# Reading an antibody interface on the enamine deaminase RidA

A loop proline, its rigid ring offering a compact nonpolar surface, lay where the heavy and light chains of an antibody Fv both met their target, the enamine deaminase RidA from Micrococcales.

Target sequence: MTTQRKTTTHINPPELHASPLFSWAVRVPAGFDTIHLGGHDGVGPDGAVVGPGMAEQTRQALANLRTTVEAAGAQVTDIVAWRILYVDGADLQEGVAAFGEFWPREAAPPAITVVKVLDVGPPGALVEIEAVAAVAP

Starting Fv: VH: QVQLQQSGPGLVKPSQTLSLTCAISGDSISIEEYLWNWIRQSPSRGLEWLGRIFYSDRWKNDYALSVKSRITINPDTSKNQFSLQLNSVTPEDTAVYYCARSPVTNNSVFDIWGQGTLVTVSS VL: DIQMTQSPSSLSASVGDRVTITCRASQTIYYFLAWYQQKPGKAPKLLIYAFFYLESGVPSRFSGSGSGTDFTLTISSLQPEDFATYYCQQYYSGRTFGQGTKVEIK

Folding the sequences together gives this model.
């Protein structure tokens, strides 16, 4: 059997609630490399948070995650799943806006879990982002 | 490019059935990327979503609870149209009725609307 | 049901003014907020979804912002074609519209 170049498939049943910011599932065909991206916080090169606000921390966490993704030989749009941990009291809408600026609107969004937590690692950190990327052969 | 064109009578007597049709040009009604909605607007109630149909393995529908006992929305794939039937109307059903499209990726937001049809329920 | 309350009900402004319309949800709707523009005798037109994304073809003078219950539509420099009624809509649970804000140009 001749196979065409494989791509990921974003699955959003029309019976379920939909949003442009997440997919309910992403199918990754066999043969893709899987990259597990650990938790990324809004810290600068010295490991300290870049500021007190959710917007600046989320933007920095996403910038750090982009750096890791590219070092792994992948692109941001190769991300198929996110887990976002945010501290109670952080401004979730500022985080959502930062994700919206980060993710290309033309690209189908990954599967997303958002969880409110009491604390994440670095002192003063409001957000931590982990992800899974899948790279076509 | 994609357009929704409505048709149907603008006057309906109380207790009768309100019946409207929405014709789709530019897309197939069966395309799984979209859902097809009816929304109405009146001075007393404002904008109010009534229901939708969509194709996913088969035709499926969702109806607003407020009208669920009286509403039917049906596809007509041969004419690339979908209909609204609202039974047992009263003067409170007087409104401008719109058909509207939703993308499956944002299925409760309405990105393309028909031109609207004023339906008056009166003796 | 989640109720959406807009303010003000109407306003008058001059071309070039910065116009702000607010919308309040009776409970958190997270980011599930859309804005529509409706001109007299016309159907509503989608402006913004996910509280801040501009729909394709919408001018950059329109912007959305907000928190889980309080949302704002801003027109940075009002133009004559922006005379309209503006509606917010939540879609976190069900689909509920605000009552509208009429913007009149002096």

All structures and binding effects here were model predictions, and experiments might show something different. Antibody residues carry H: for the heavy chain or L: for the light chain, while target residues have no prefix. Numbering is sequential along each chain and follows no antibody scheme.

The site had two parts. Both chains contacted the loop running from P14 through that proline, P20, to F22. The light chain also reached a helix spanning L92 to G100, and R105 beyond it. Each variant was compared with its parent, the best design up to that point.

## 1. L:Y53→S/L:Y92→F

Introducing L:Y53→S/L:Y92→F gave a large decline in predicted binding. In the parent, L:Y53 of CDR-L2 lay against P20, L21, G100 and R105 and hydrogen-bonded to the G100 backbone, whereas L:Y92 of CDR-L3 only grazed H17. The variant could not be placed reliably on the target and was dropped. Losing the well-packed ring seemed the likelier cause, although the mutations were not separated.

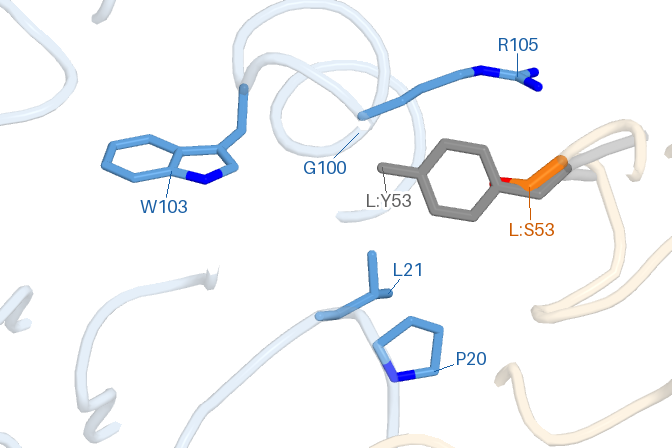
L:Y53→S near P20, L21, G100 and R105, with the old side chain gray, the new one orange and target residues blue. The close-ups each come from a single predicted structure, whose polar contacts are dashed; a bond that most other predictions lack is treated as absent in the text.

## 2. H:N107→K

Binding-wise, the H:N107→K variant was predicted to be severely impaired, and the parent stayed. This CDR-H3 asparagine had hydrogen-bonded to the backbone of P14, L16 and A18 while resting on A18. Lysine yielded no dependable complex. A short amide can both donate and accept hydrogen bonds, which probably suited this loop better than a long, charged side chain.

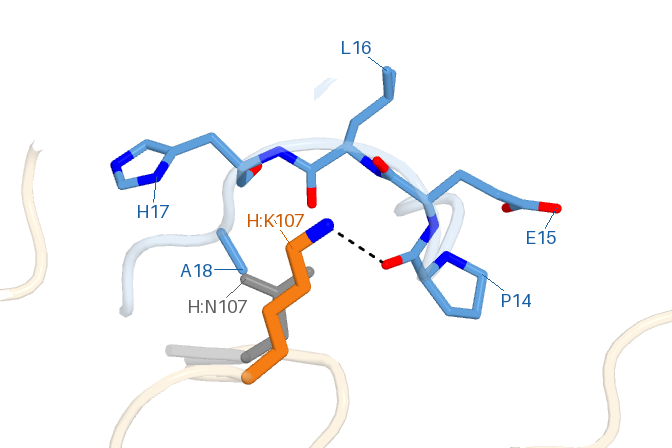
H:N107→K beside the target loop from P14 to A18.

## 3. L:F32→W/L:Y91→S

Our model suggested that L:F32→W/L:Y91→S enhanced recognition of the target. In CDR-L1, phenylalanine had touched H17 and S19, and tryptophan extended that coverage to A18 and F22. In CDR-L3, L:S91 kept the backbone hydrogen bond that tyrosine had made to H17. The broader indole ring plausibly helped, but neither mutation was tested alone. Both were carried forward.

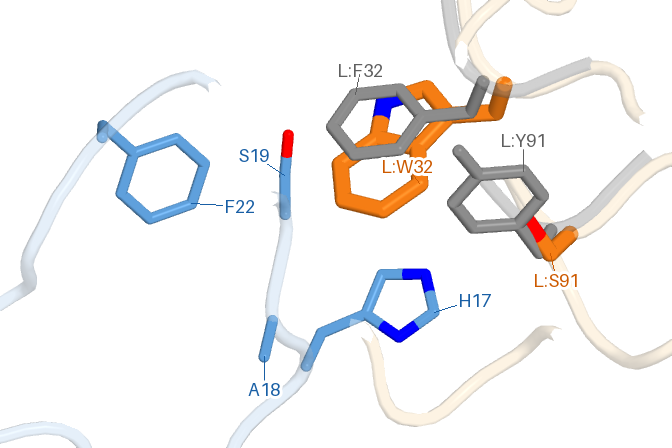
L:F32→W/L:Y91→S with H17, A18, S19 and F22.

## 4. L:Y53→D

Introducing L:Y53→D brought a steep drop in modelled binding, so it was discarded. The parent's tyrosine leaned on L21, G100 and R105, while aspartate left the binding geometry uncertain. An acid might seem a natural partner for R105, but any attraction apparently could not replace an aromatic ring lying across leucine and glycine.

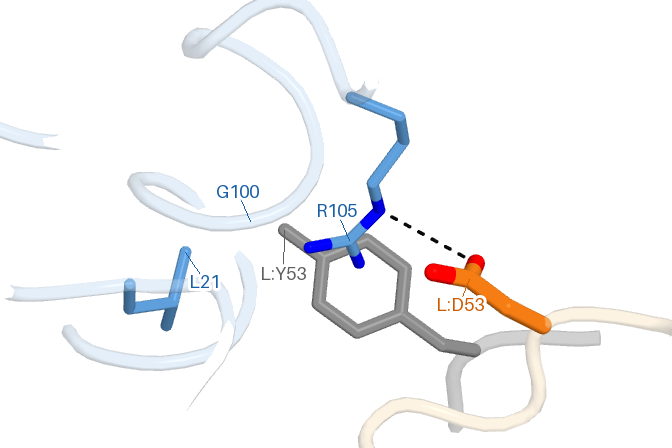
L:Y53→D alongside L21, G100 and R105.

## 5. L:Y31→F/L:S91→R

In predicted binding, the L:Y31→F/L:S91→R variant was greatly impaired. L:Y31 of CDR-L1 had contacted S19, L21 and V96, and the L:S91 backbone had bonded to H17. No trustworthy arrangement emerged afterward, and the pair was rejected. Adding a bulky cation near H17 was chemically more drastic than removing a hydroxyl, but this comparison alone could not assign blame.

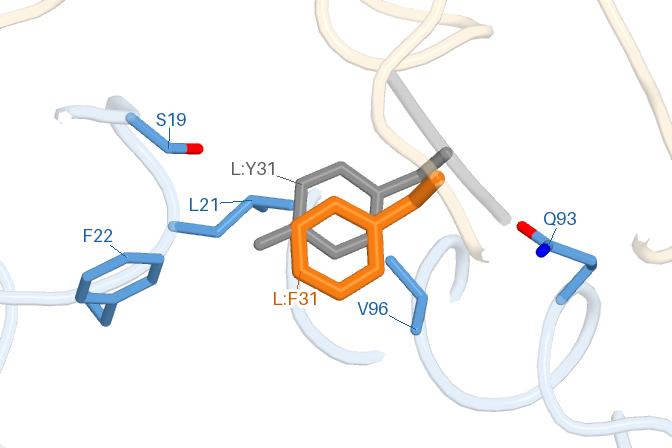
L:Y31→F among S19, L21, F22, Q93 and V96.

## 6. H:F54→I/L:Y31→Q

The model suggested that H:F54→I/L:Y31→Q hardly affected recognition, and the parent was retained. In CDR-H2, isoleucine kept phenylalanine's contact with P14 but not with E15. L:Q31 still met L21 but gave up S19 and V96, and the L:Y30 backbone lost its hydrogen bond to Q93. The contacts did not explain why these losses were tolerated.

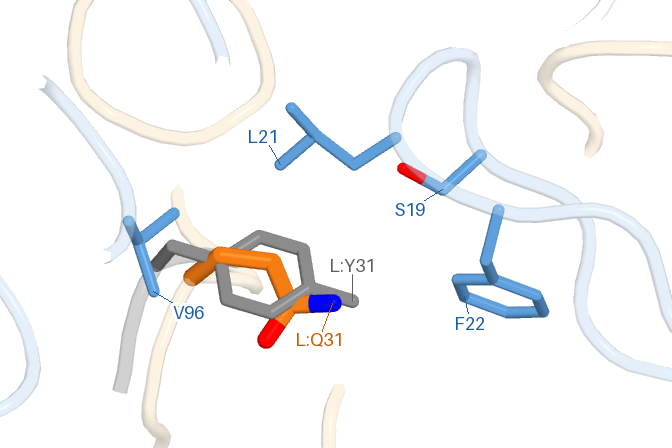
L:Y31→Q with S19, L21, F22 and V96.

## 7. L:L54→I

Introducing L:L54→I produced an improvement in computed binding, and this variant became the parent. Both leucine and isoleucine at this CDR-L2 position hydrogen-bonded to R105 through their backbone, so no new contact accounted for the gain. Isoleucine branches closer to the main chain and may have steadied the local conformation.

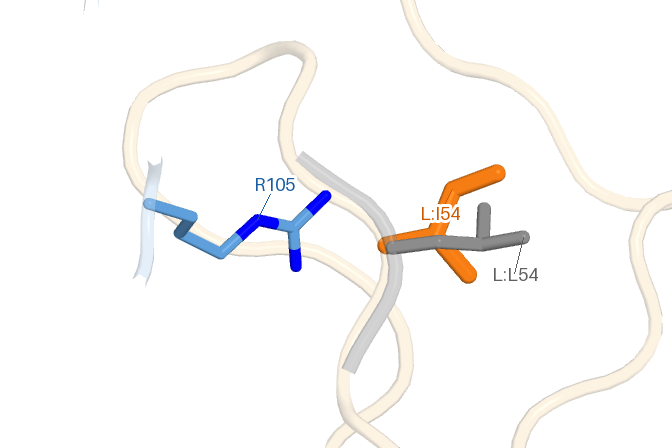
L:L54→I next to R105.

## 8. H:N107→P

Binding-wise, the H:N107→P variant was expected to be far weaker. Asparagine had bonded to the backbone of P14, L16 and A18 and nestled against H17 and A18. With proline, the model found no convincing way to seat the antibody, and the mutation was dropped. Like lysine, proline lacks the side-chain amide that probably held this loop, and it may also have distorted CDR-H3.

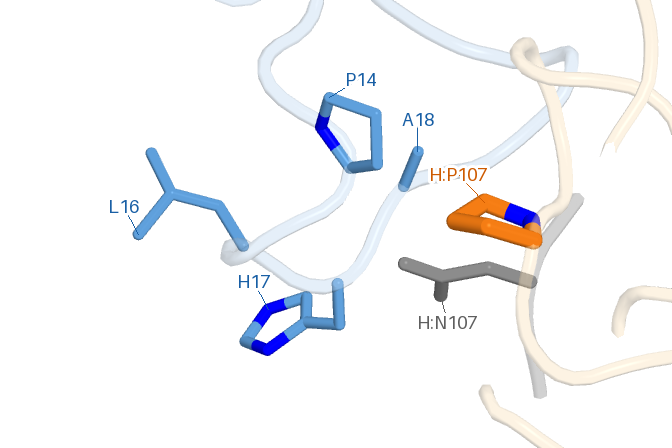
H:N107→P near P14, L16, H17 and A18.

## 9. L:F51→N

Our model suggested that L:F51→N strongly hindered recognition. The CDR-L2 phenylalanine had covered Q93 and V96 on the helix, whereas asparagine made no lasting target contact. Nearby, L:A50 shifted from L21 to P20, and L:Y31 gained a hydrogen bond to S19. These changes apparently did not repay the loss of nonpolar packing, and the parent stayed.

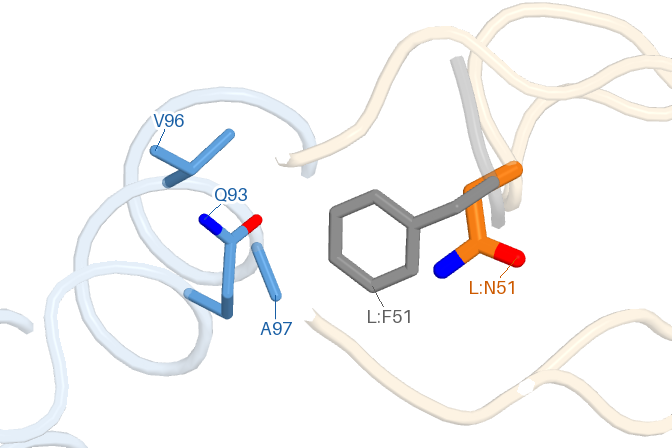
L:F51→N beside Q93, V96 and A97.

## 10. H:F54→L

Introducing H:F54→L gave essentially no shift in predicted binding, and it was not adopted. Leucine rested against P14 and E15 just as phenylalanine had. Together with the isoleucine in variant 6, this implied that a nonpolar side chain against P14 sufficed, with or without an aromatic ring.

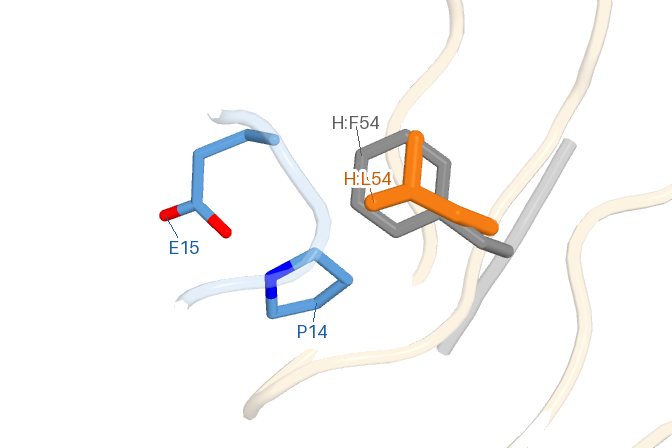
H:F54→L with P14 and E15.

## 11. L:F51→P/L:F52→Y

In modelled binding, the L:F51→P/L:F52→Y variant was badly impaired. The parent's neighbouring CDR-L2 rings lined the helix, L:F51 at Q93 and V96, and L:F52 at V96, A97 and G100. The variant had no well-defined bound position and was discarded. Losing the L:F51 ring could explain this, as in variant 9, although proline's rigidity or the added hydroxyl might have contributed.

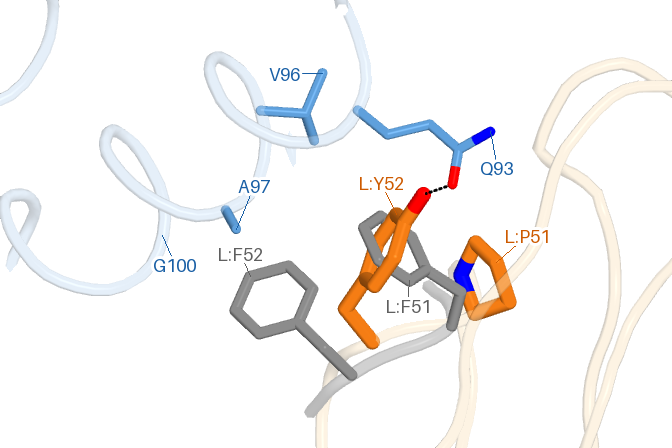
L:F51→P/L:F52→Y along Q93, V96, A97 and G100.

## 12. H:S56→N/H:T105→V

The model suggested that H:S56→N/H:T105→V left recognition about the same. In CDR-H2, asparagine preserved serine's contact with P14 and added a hydrogen bond to E15. In CDR-H3, threonine's main-chain bond to the S19 backbone disappeared, and valine merely brushed N12, A18, S19 and P20. Gain and loss may have cancelled, or both may have mattered little. Neither mutation was kept.

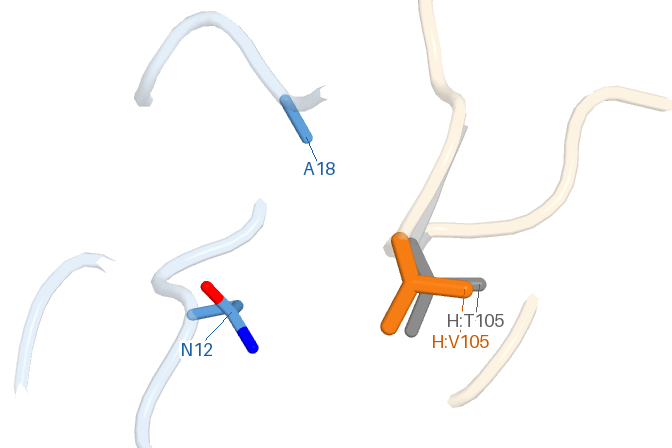
H:T105→V near N12 and A18.

## 13. H:S56→T/L:I54→L

Introducing H:S56→T/L:I54→L led to a decline in predicted binding, so the parent stood. Threonine met P14 as serine had, and the restored leucine kept the backbone bond to R105. Elsewhere, H:T105 lost its bond to S19 and L:Y53 its contact with P20. Undoing the favorable mutation of variant 7 offered the simplest explanation, though threonine's role remained unknown.

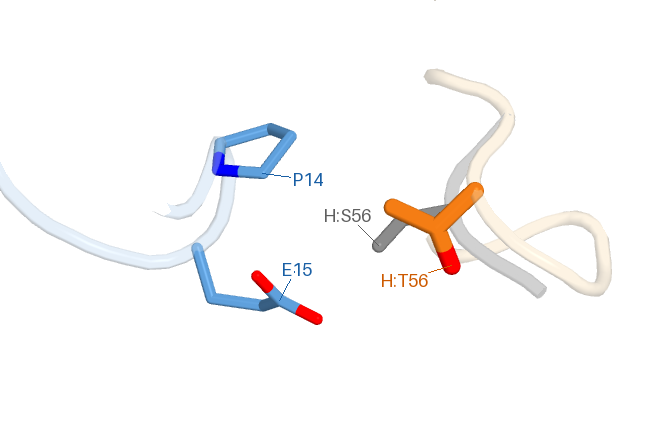
H:S56→T beside P14 and E15.

## 14. L:Y31→F

Binding-wise, the L:Y31→F variant was predicted to be improved, and it became the parent. Tyrosine had been touching L21, F22 and V96, and phenylalanine kept these while also reaching S19. Shedding the hydroxyl probably suited this largely nonpolar junction of loop and helix, although polar glutamine had been tolerated in variant 6. In hindsight, L:S91→R was the likely liability in variant 5.

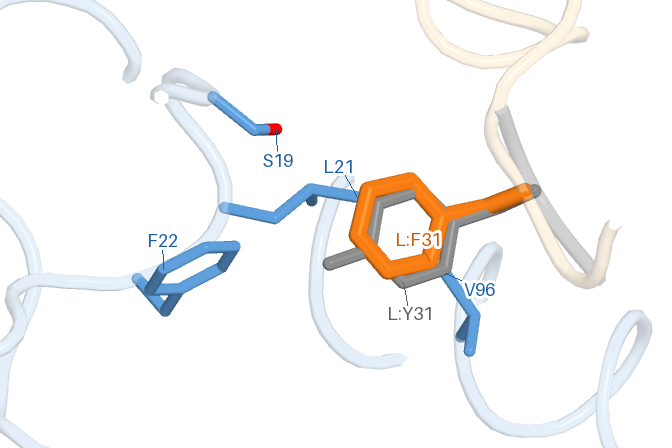
L:Y31→F with S19, L21, F22 and V96.

## 15. H:R52→D/L:Y53→K

Our model suggested that H:R52→D/L:Y53→K severely hindered recognition. H:R52 of CDR-H2 had only skimmed P14, while L:Y53 had fitted against P20, L21, G100 and R105 and bonded to the G100 backbone. No reliable complex resulted, and the pair was rejected. This matched the other replacements of L:Y53, though the heavy-chain charge reversal could also have hurt.

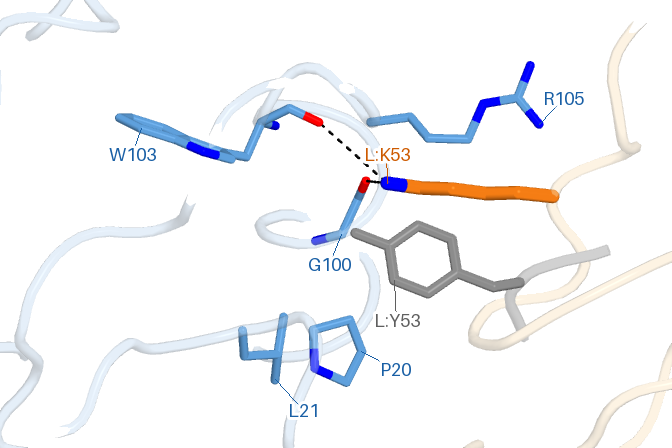
L:Y53→K among P20, L21, G100, W103 and R105.

## 16. H:N106→M

Introducing H:N106→M caused a large decline in computed binding, and the parent was kept. Both side chains contacted P20 from CDR-H3. The losses appeared in the light chain, where L:A50 left L21 and L:F52 left L21 and V96. The longer methionine may have altered how the Fv sat, loosening contacts away from the mutation.

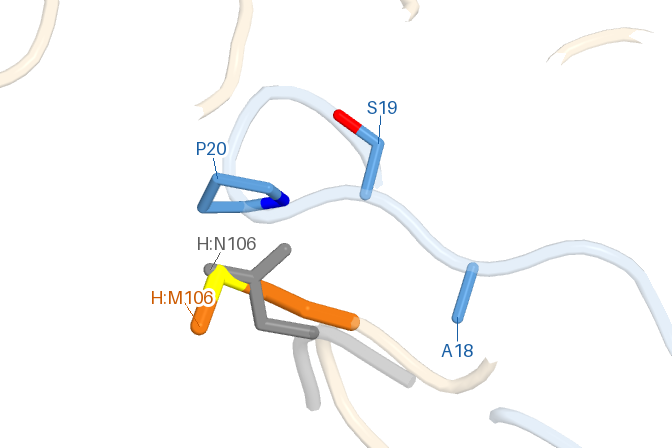
H:N106→M near A18, S19 and P20.

## The resulting design

The best design overall was variant 14, which carried L:Y31→F/L:F32→W/L:L54→I/L:Y91→S and an unchanged heavy chain. It was predicted to bind far better than the starting Fv, and its interface was modelled with confidence.

Final Fv: VH: QVQLQQSGPGLVKPSQTLSLTCAISGDSISIEEYLWNWIRQSPSRGLEWLGRIFYSDRWKNDYALSVKSRITINPDTSKNQFSLQLNSVTPEDTAVYYCARSPVTNNSVFDIWGQGTLVTVSS VL: DIQMTQSPSSLSASVGDRVTITCRASQTIYFWLAWYQQKPGKAPKLLIYAFFYIESGVPSRFSGSGSGTDFTLTISSLQPEDFATYYCQQSYSGRTFGQGTKVEIK

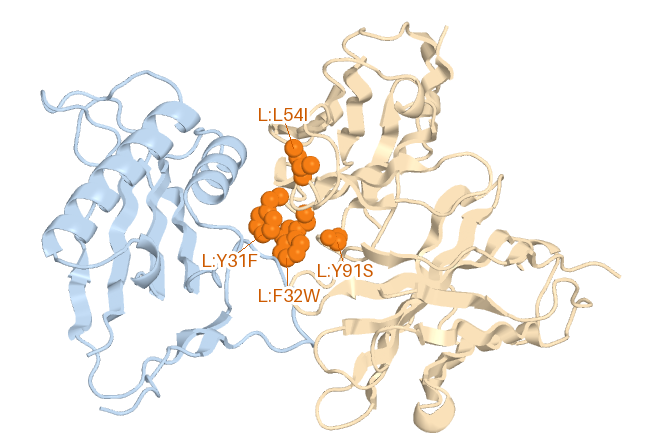
The whole final complex, with the target pale blue, the antibody pale orange and side chains that differ from the start as orange spheres.

## What the target wanted

The predictions favored an aromatic light-chain surface spanning the target's loop and helix. They supported tyrosine at L:53 against P20, L21, G100 and R105, phenylalanine at L:51 against Q93 and V96, and phenylalanine over tyrosine at L:31. L:F52 extended this surface but was never varied alone. Tryptophan at L:32 was favored together with serine at L:91, and isoleucine was preferred to leucine at L:54 despite making the same backbone contact.

In the heavy chain, the predictions favored short amides in CDR-H3, with H:N107 bonding to the loop's backbone and H:N106 beside P20. H:F54 was more forgiving, accepting other nonpolar side chains against P14. The salt bridge from H:K60 to E15 was present in both the starting and final designs, but its importance went untested.

The changes to avoid, by these predictions, were trading the rings of L:F51 or L:Y53 for polar or charged side chains, replacing the amide of H:N107, and putting methionine at H:106. Proline at L:51 and arginine at L:91 were also suspect, although each appeared only alongside another mutation.